# Side-chain changes in a minibinder against peptide deformylase

The target is peptide deformylase, the enzyme that removes the formyl group from newly made bacterial proteins. The site is a mostly loop-covered surface mixing hydrophobic side chains, exposed backbone and charges, and a 93-residue helical minibinder lies across it. All structures and outcomes here are computed, so experiments could show something different.

Target: MIKKICLLGDPRLYEVSKEVKQEETEQMKVLQQDLHDTMMEYRRVHHAGRAIAAPQIGVRKRVLYMNTGQPVLFINPVLEFPDMEKMEVLDDCMSFPGLRVWVERYGRCRIHYRDLDWKEYSMELEGDLAELLQHEYDHLDGILATMRARDSRSFVMTDE

Starting binder: RKHRVDIKLSEKELEEIVKAAFKAWEKRKKENPGLTEEANRADYLDIVNSFLIAAARQKYEEAGKKLTTKSFNEFLDANEERVMELAEEALKQ

Predicted complex (target, then binder):
């Protein structure tokens, strides 16, 4: 089902999401469909949107959904950083359409997660996808990209 | 051009931003009991800033005006210092 996206200033975006328990995996199938439908509708209208976090539709669970050609559901993800090398990126978010922000992200990360069968996986990411998953992971801790701006003058409006 | 948005928020508007941010922060703080005092303060001020950004978007929308990068920075120049002063005063209570 297509869900309403929580926008910047919605108090729910600043909450910490809870871990999924193994016995909840049937419920996570419904959540995956909701995340998929919501992200694909955003993509249809805005021609953007490669990932979405559960709290962005008001669900306080540690779940991410990504689809860059193949769907991937990340249950209880954990990020690791193989080094401290950073890159500047102009970050955007479906929770603040029309606004972008200059942030620093690690250039590489490893994400550990479970799928719907409770099997463990890891994925090595660099560049654009590393930035994407860091962005989505932050939502699980109630952190928006606007909170990682280098200064108050790092914001760029895209509807100019 | 004679269509200017009054970009300076009233004291009442700024106080509402701080009140909303403080409430959101208190809930977040309870859910993150392991954070240092310094990290908690940084989180609070970041949430205040998020609500200030939301207020800018709303004010320009209500006026039927485009929020550009330039006009947003002007909005921040007019309001940022005062909202942060009020936010810090609220922490002392």

Every change is in the binder, and each trial is compared with the parent, the best design up to that point.

## Trial 1: I53S+L67A+E80K

I53 packs against target L8, T146 and F155, L67 against target M157, and E80 bonds to target S152 and R153. The variant is predicted to bind far less avidly than the parent. No reliable pose emerges. Shrinking hydrophobic side chains and putting lysine beside arginine could each contribute.

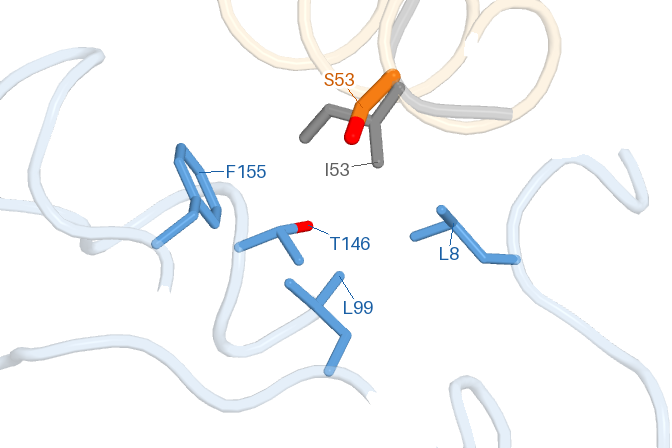
I53S overlaid on the parent's pose, with the old side chain gray, the new one orange and target L8, L99, T146 and F155 blue. Each close-up shows one of several predicted models, with close polar atoms joined by dashes; only those that persist from model to model count as bonds in the text.

## Trial 2: R28P

R28, in helix 1, hydrogen-bonds to the backbone of target Y14, D141 and G142. With proline here, predicted affinity drops sharply. P28 only grazes the target, and binder E31 stops packing on target V16. Proline lacks reach and probably distorts the helix.

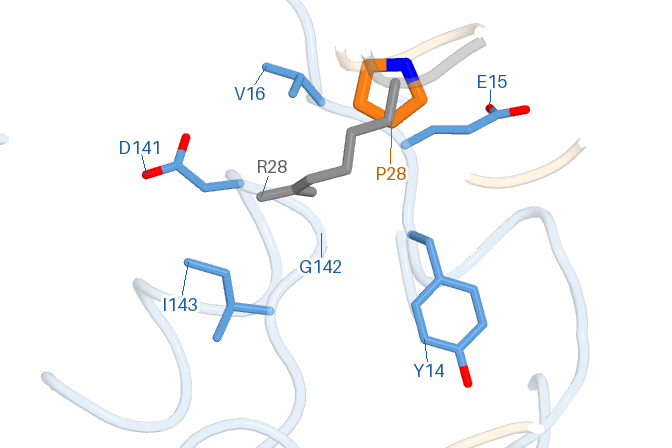
R28P near target Y14, E15, V16, D141 and G142.

## Trial 3: E31M+L76S+D77R

E31 contacts target V16 and pairs with target R60. In helix 3, L76 packs on target S152 and R153, and D77 pairs with that arginine. The variant shows much poorer predicted binding. Its placement is uncertain; repulsion between binder R77 and target R153 is one possible cause.

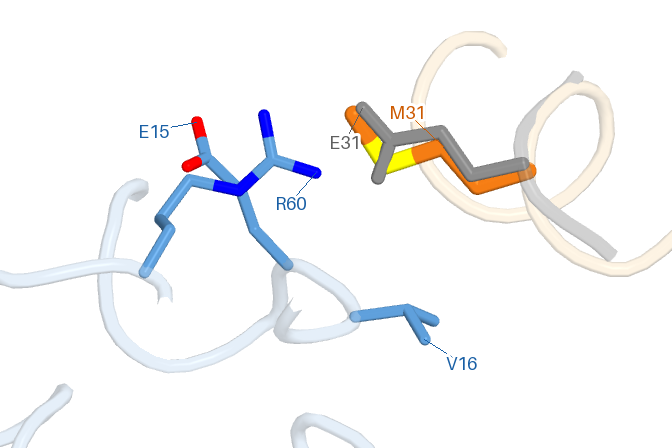
E31M overlaid on the parent's pose, near target E15, V16 and R60.

## Trial 4: K27R+R28D+F72M

K27 forms a salt bridge with target E15, R28 bonds to target backbone, and F72 rests on target F155 and M157. The prediction is a large affinity loss, with no dependable pose. Aspartate may be ill suited to the backbone carbonyls near position 28, though the other changes could matter too.

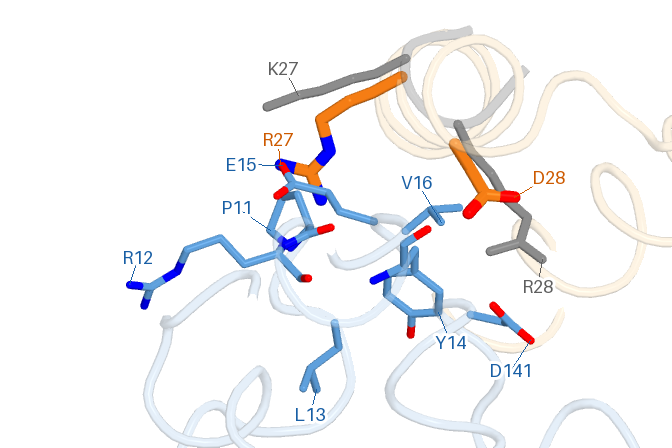
K27R and R28D overlaid on the parent's pose, near target Y14, E15 and D141.

## Trial 5: F51Y+L67Y+E80Q

F51 lies against target G9 and Y14, L67 against target M157, and E80 bonds to target S152 and R153. This variant is expected to bind less tightly than the parent. Y67 keeps its partner, but Y51 leaves target G9, Q80 makes no lasting contact, and binder N73 and D77 release target R153. Losing that charge pairing plausibly contributes.

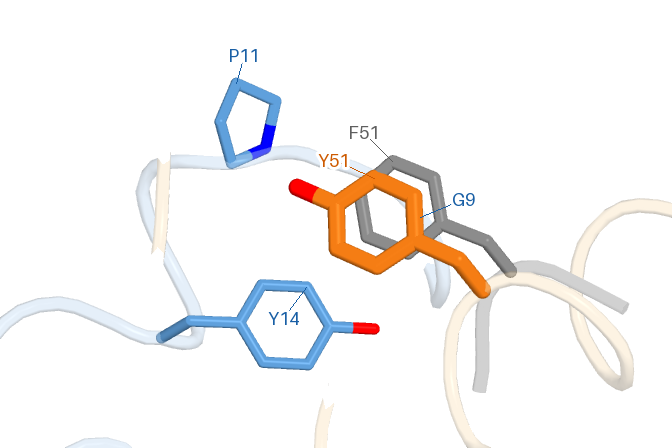
F51Y beside target G9, P11 and Y14.

## Trial 6: E31A

E31 packs on target V16, hydrogen-bonds to its backbone and pairs with target R60. The E31A variant is predicted to bind more avidly, and it becomes the parent. A31 keeps only the packing, so contacts don't explain the gain. Alanine may stabilize the helix or ease repulsion from target E15.

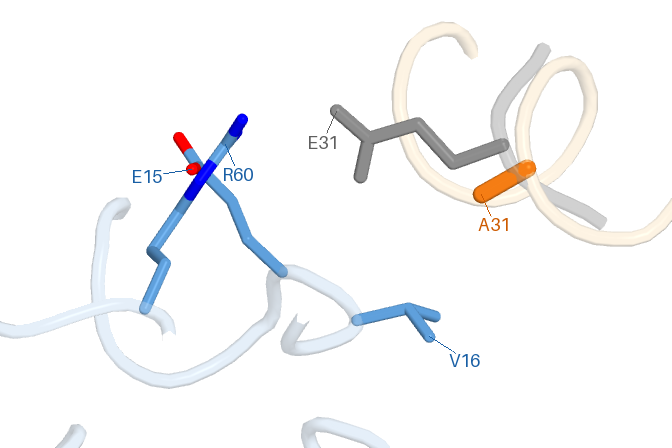
E31A beside target E15, V16 and R60.

## Trial 7: F51Y

F51, in helix 2, covers target G9 and Y14. With the tyrosine change alone, predicted affinity decreases. Y51 touches both residues, so the contacts offer no explanation. Perhaps the hydroxyl is costly to bury here.

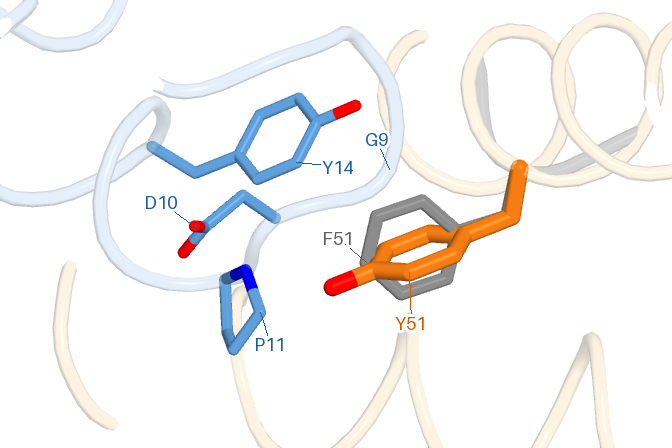
F51Y near target G9, D10, P11 and Y14.

## Trial 8: R1Q

R1, at the binder's N-terminus, has no persistent target contact. The variant shows essentially unchanged predicted binding, and the parent stays. Q1 is also off the interface, which probably explains the indifference.

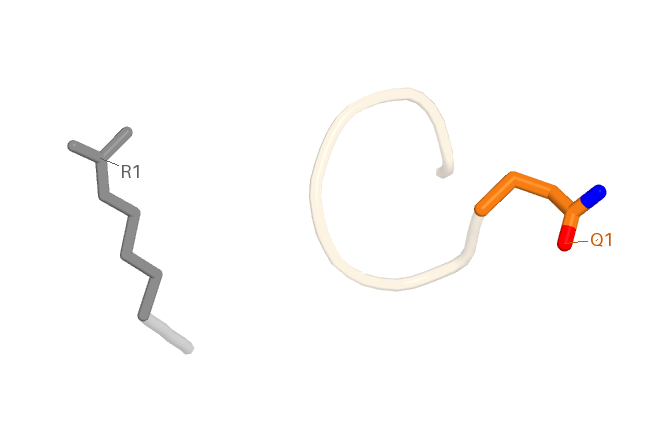
R1Q with the old binder overlaid on the new pose and no target residue close enough to draw.

## Trial 9: D43E+E80D

D43 brushes target M147, while E80 hydrogen-bonds to target S152 and pairs with target R153. The computed result is a large affinity loss. E43 finds no stable contact, and D80 keeps the salt bridge without the hydrogen bond. Aspartate may be too short to do both, although D43E could share the blame.

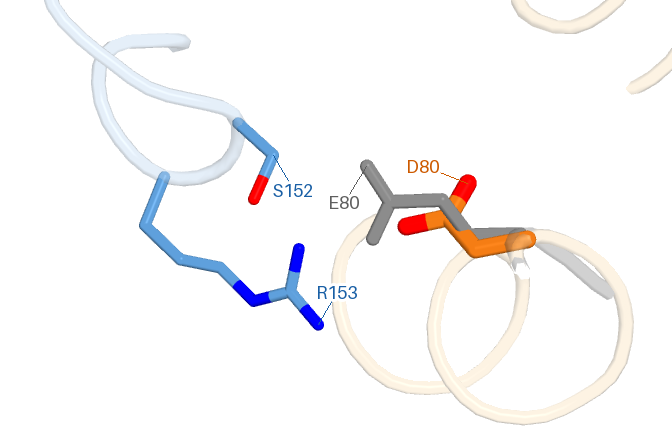
E80D beside target S152 and R153.

## Trial 10: S50A+N73A+L76F

S50 packs on target Y14 and hydrogen-bonds to target T146. N73 and L76 flank target R153. This variant is predicted to bind far less tightly. A50 cannot make the hydrogen bond, A73 and F76 both leave the arginine, and binder D77 loses its salt bridge, suggesting damage at two separate patches.

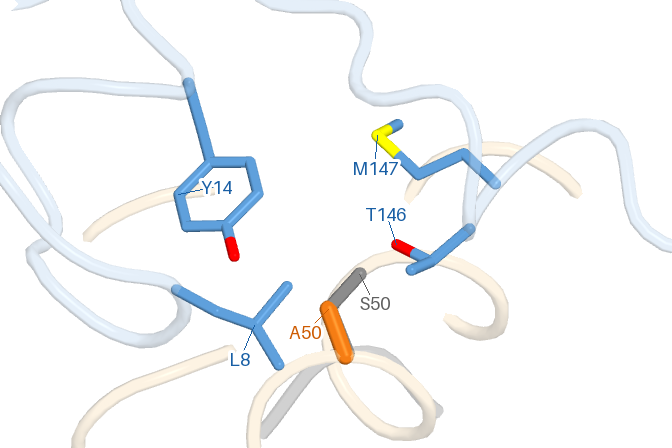
S50A among target L8, Y14, T146 and M147.

## Trial 11: D43S+T69I

D43 lightly touches target M147, and T69, in helix 3, hydrogen-bonds to the backbone of target M157. The variant is expected to bind much less avidly, and no trustworthy pose results. Isoleucine lacks threonine's hydroxyl, a plausible cause that cannot be separated from D43S.

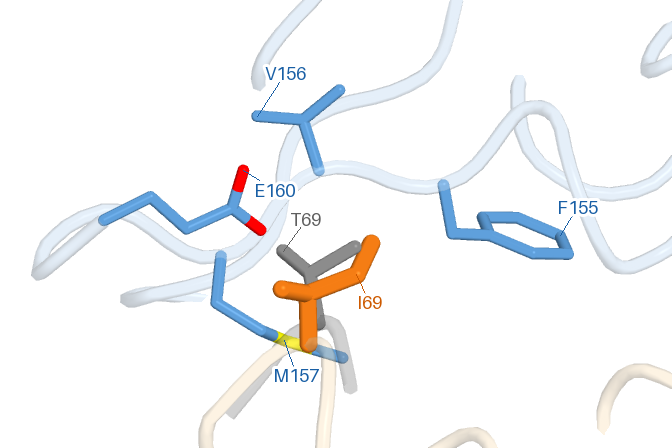
T69I near target F155, V156, M157 and E160.

## Trial 12: A54V+L67R

A54 sits against target L8, and L67, in a loop, against target M157. With both changed, predicted affinity falls steeply. V54 keeps its contact, while R67 trades the methionine for a salt bridge with target D159. Binder N73, L76 and D77 all lose target R153, so extra bulk or the new pairing may shift helix 3.

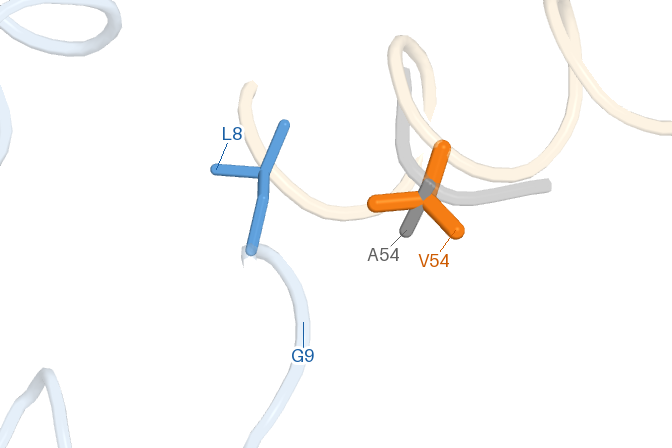
A54V beside target L8 and G9.

## Trial 13: T36S+D46A

T36 is a loop residue without a steady target contact, and D46 packs on target M147. The variant shows better predicted binding, and both changes carry forward. S36 stays off the target and A46 keeps the packing. A methyl group probably suits methionine better than a carboxylate does, though T36S may also help.

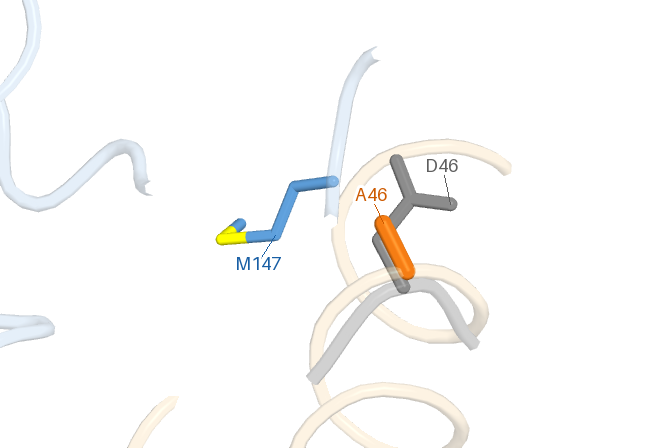
D46A beside target M147.

## Trial 14: D43E+L67Y

D43 grazes target M147, and L67 packs on target M157. The prediction is an affinity loss. E43 loses its contact and Y67 keeps its own, but binder R57, K66 and L76 stop packing on target F96, D159 and R153, respectively. The larger ring may unsettle its neighbors.

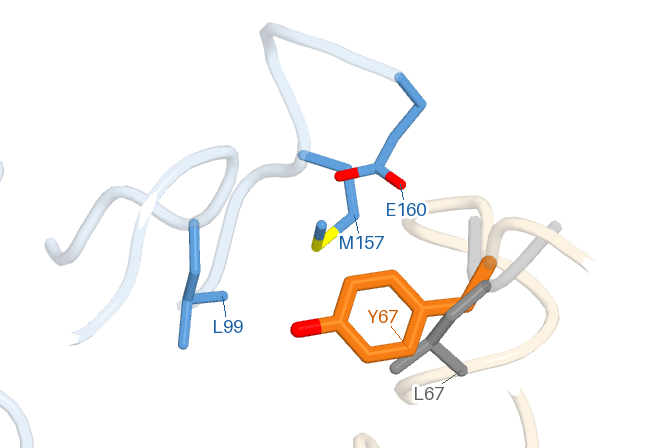
L67Y near target L99, M157 and E160.

## Trial 15: R28E+R57Q+F72Y

R28 bonds to target backbone and packs on target Y14. R57 packs on target F96 and bonds to the backbone of target P97, while F72 covers target F155 and M157. This variant is expected to bind far less tightly. Y72 keeps its partners, but Q57 loses the packing. E28 gives up the backbone bonds and pairs with target R60, next to the like-charged target E15, which may be a poor exchange.

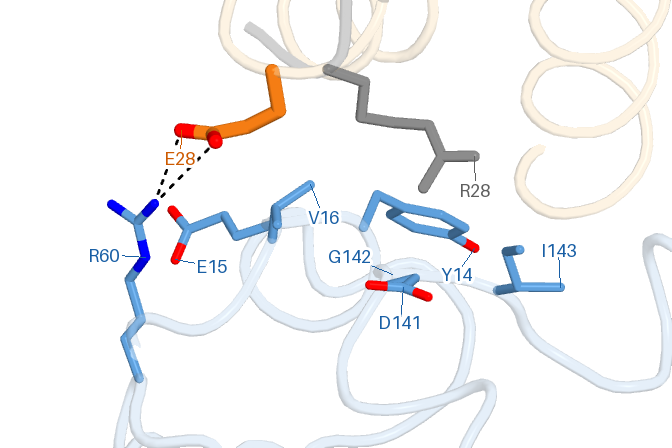
R28E near target Y14, E15, R60, D141 and G142.

## Trial 16: R28Y+N32V

R28 bonds to the backbone of target Y14, D141 and G142, and loop residue N32 skims target V16. The variant is predicted to bind about as well as the parent, which is retained. Y28 packs on target I143, V32 grazes target I143 and R148, and binder A31 moves to target D141. New packing may offset the lost hydrogen bonds.

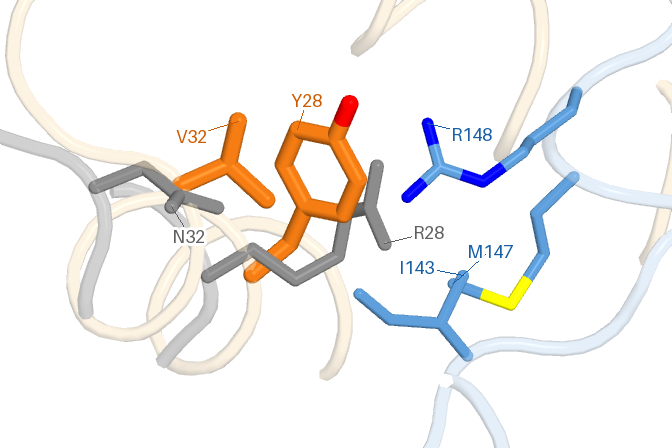
R28Y and N32V near target I143, M147 and R148, with the old binder overlaid on the new pose.

## Trial 17: N32L+I47T+Y60F

N32 just reaches target V16, I47 packs on target Y14, and binder Y60 has no regular target contact. As a result of these changes, predicted affinity increases, and all are kept. L32 packs on target V16 and D141, T47 makes only glancing contact, and F60 remains off the interface. Leucine's added packing is the likeliest reason, though it is never tested alone.

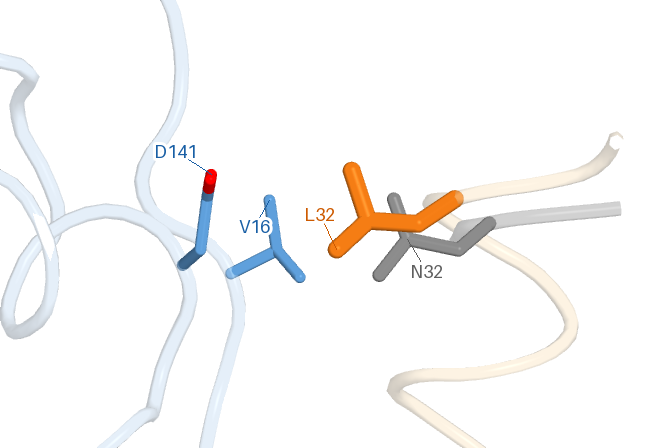
N32L beside target V16 and D141.

## What this target wants from a binder

The best design is E31A+N32L+T36S+D46A+I47T+Y60F, predicted to bind far better than the starting binder, with a confidently modelled interface.

Final binder: RKHRVDIKLSEKELEEIVKAAFKAWEKRKKALPGLSEEANRADYLATVNSFLIAAARQKFEEAGKKLTTKSFNEFLDANEERVMELAEEALKQ

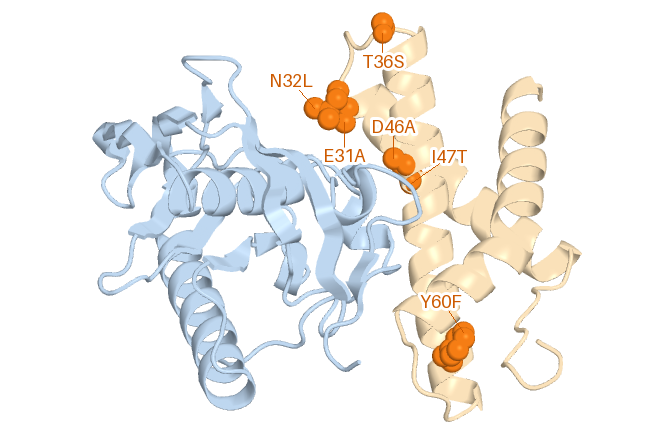
The final complex, with the target pale blue, the binder pale orange and side chains that differ from the start as orange spheres.

The predictions favor a hydrophobic center: binder F51, I53 and A54 over target L8, G9 and Y14, and binder L67 and F72 over target F155 and M157. At the edges, they favor alanine at binder 31 and, with less certainty, leucine at 32 and alanine at 46.

Around that center, the favored designs keep binder R28, R57 and T69 bonding to target backbone, a hydroxyl at binder 50 for target T146, and acids at binder 77 and 80 for target R153. Position 28 can also take tyrosine when accompanied by N32V.

The clearest things to avoid are proline at binder 28 and tyrosine at 51. Acids at 28, replacements for L67 and disruption around target R153 also look unfavorable, though that evidence comes from combined changes.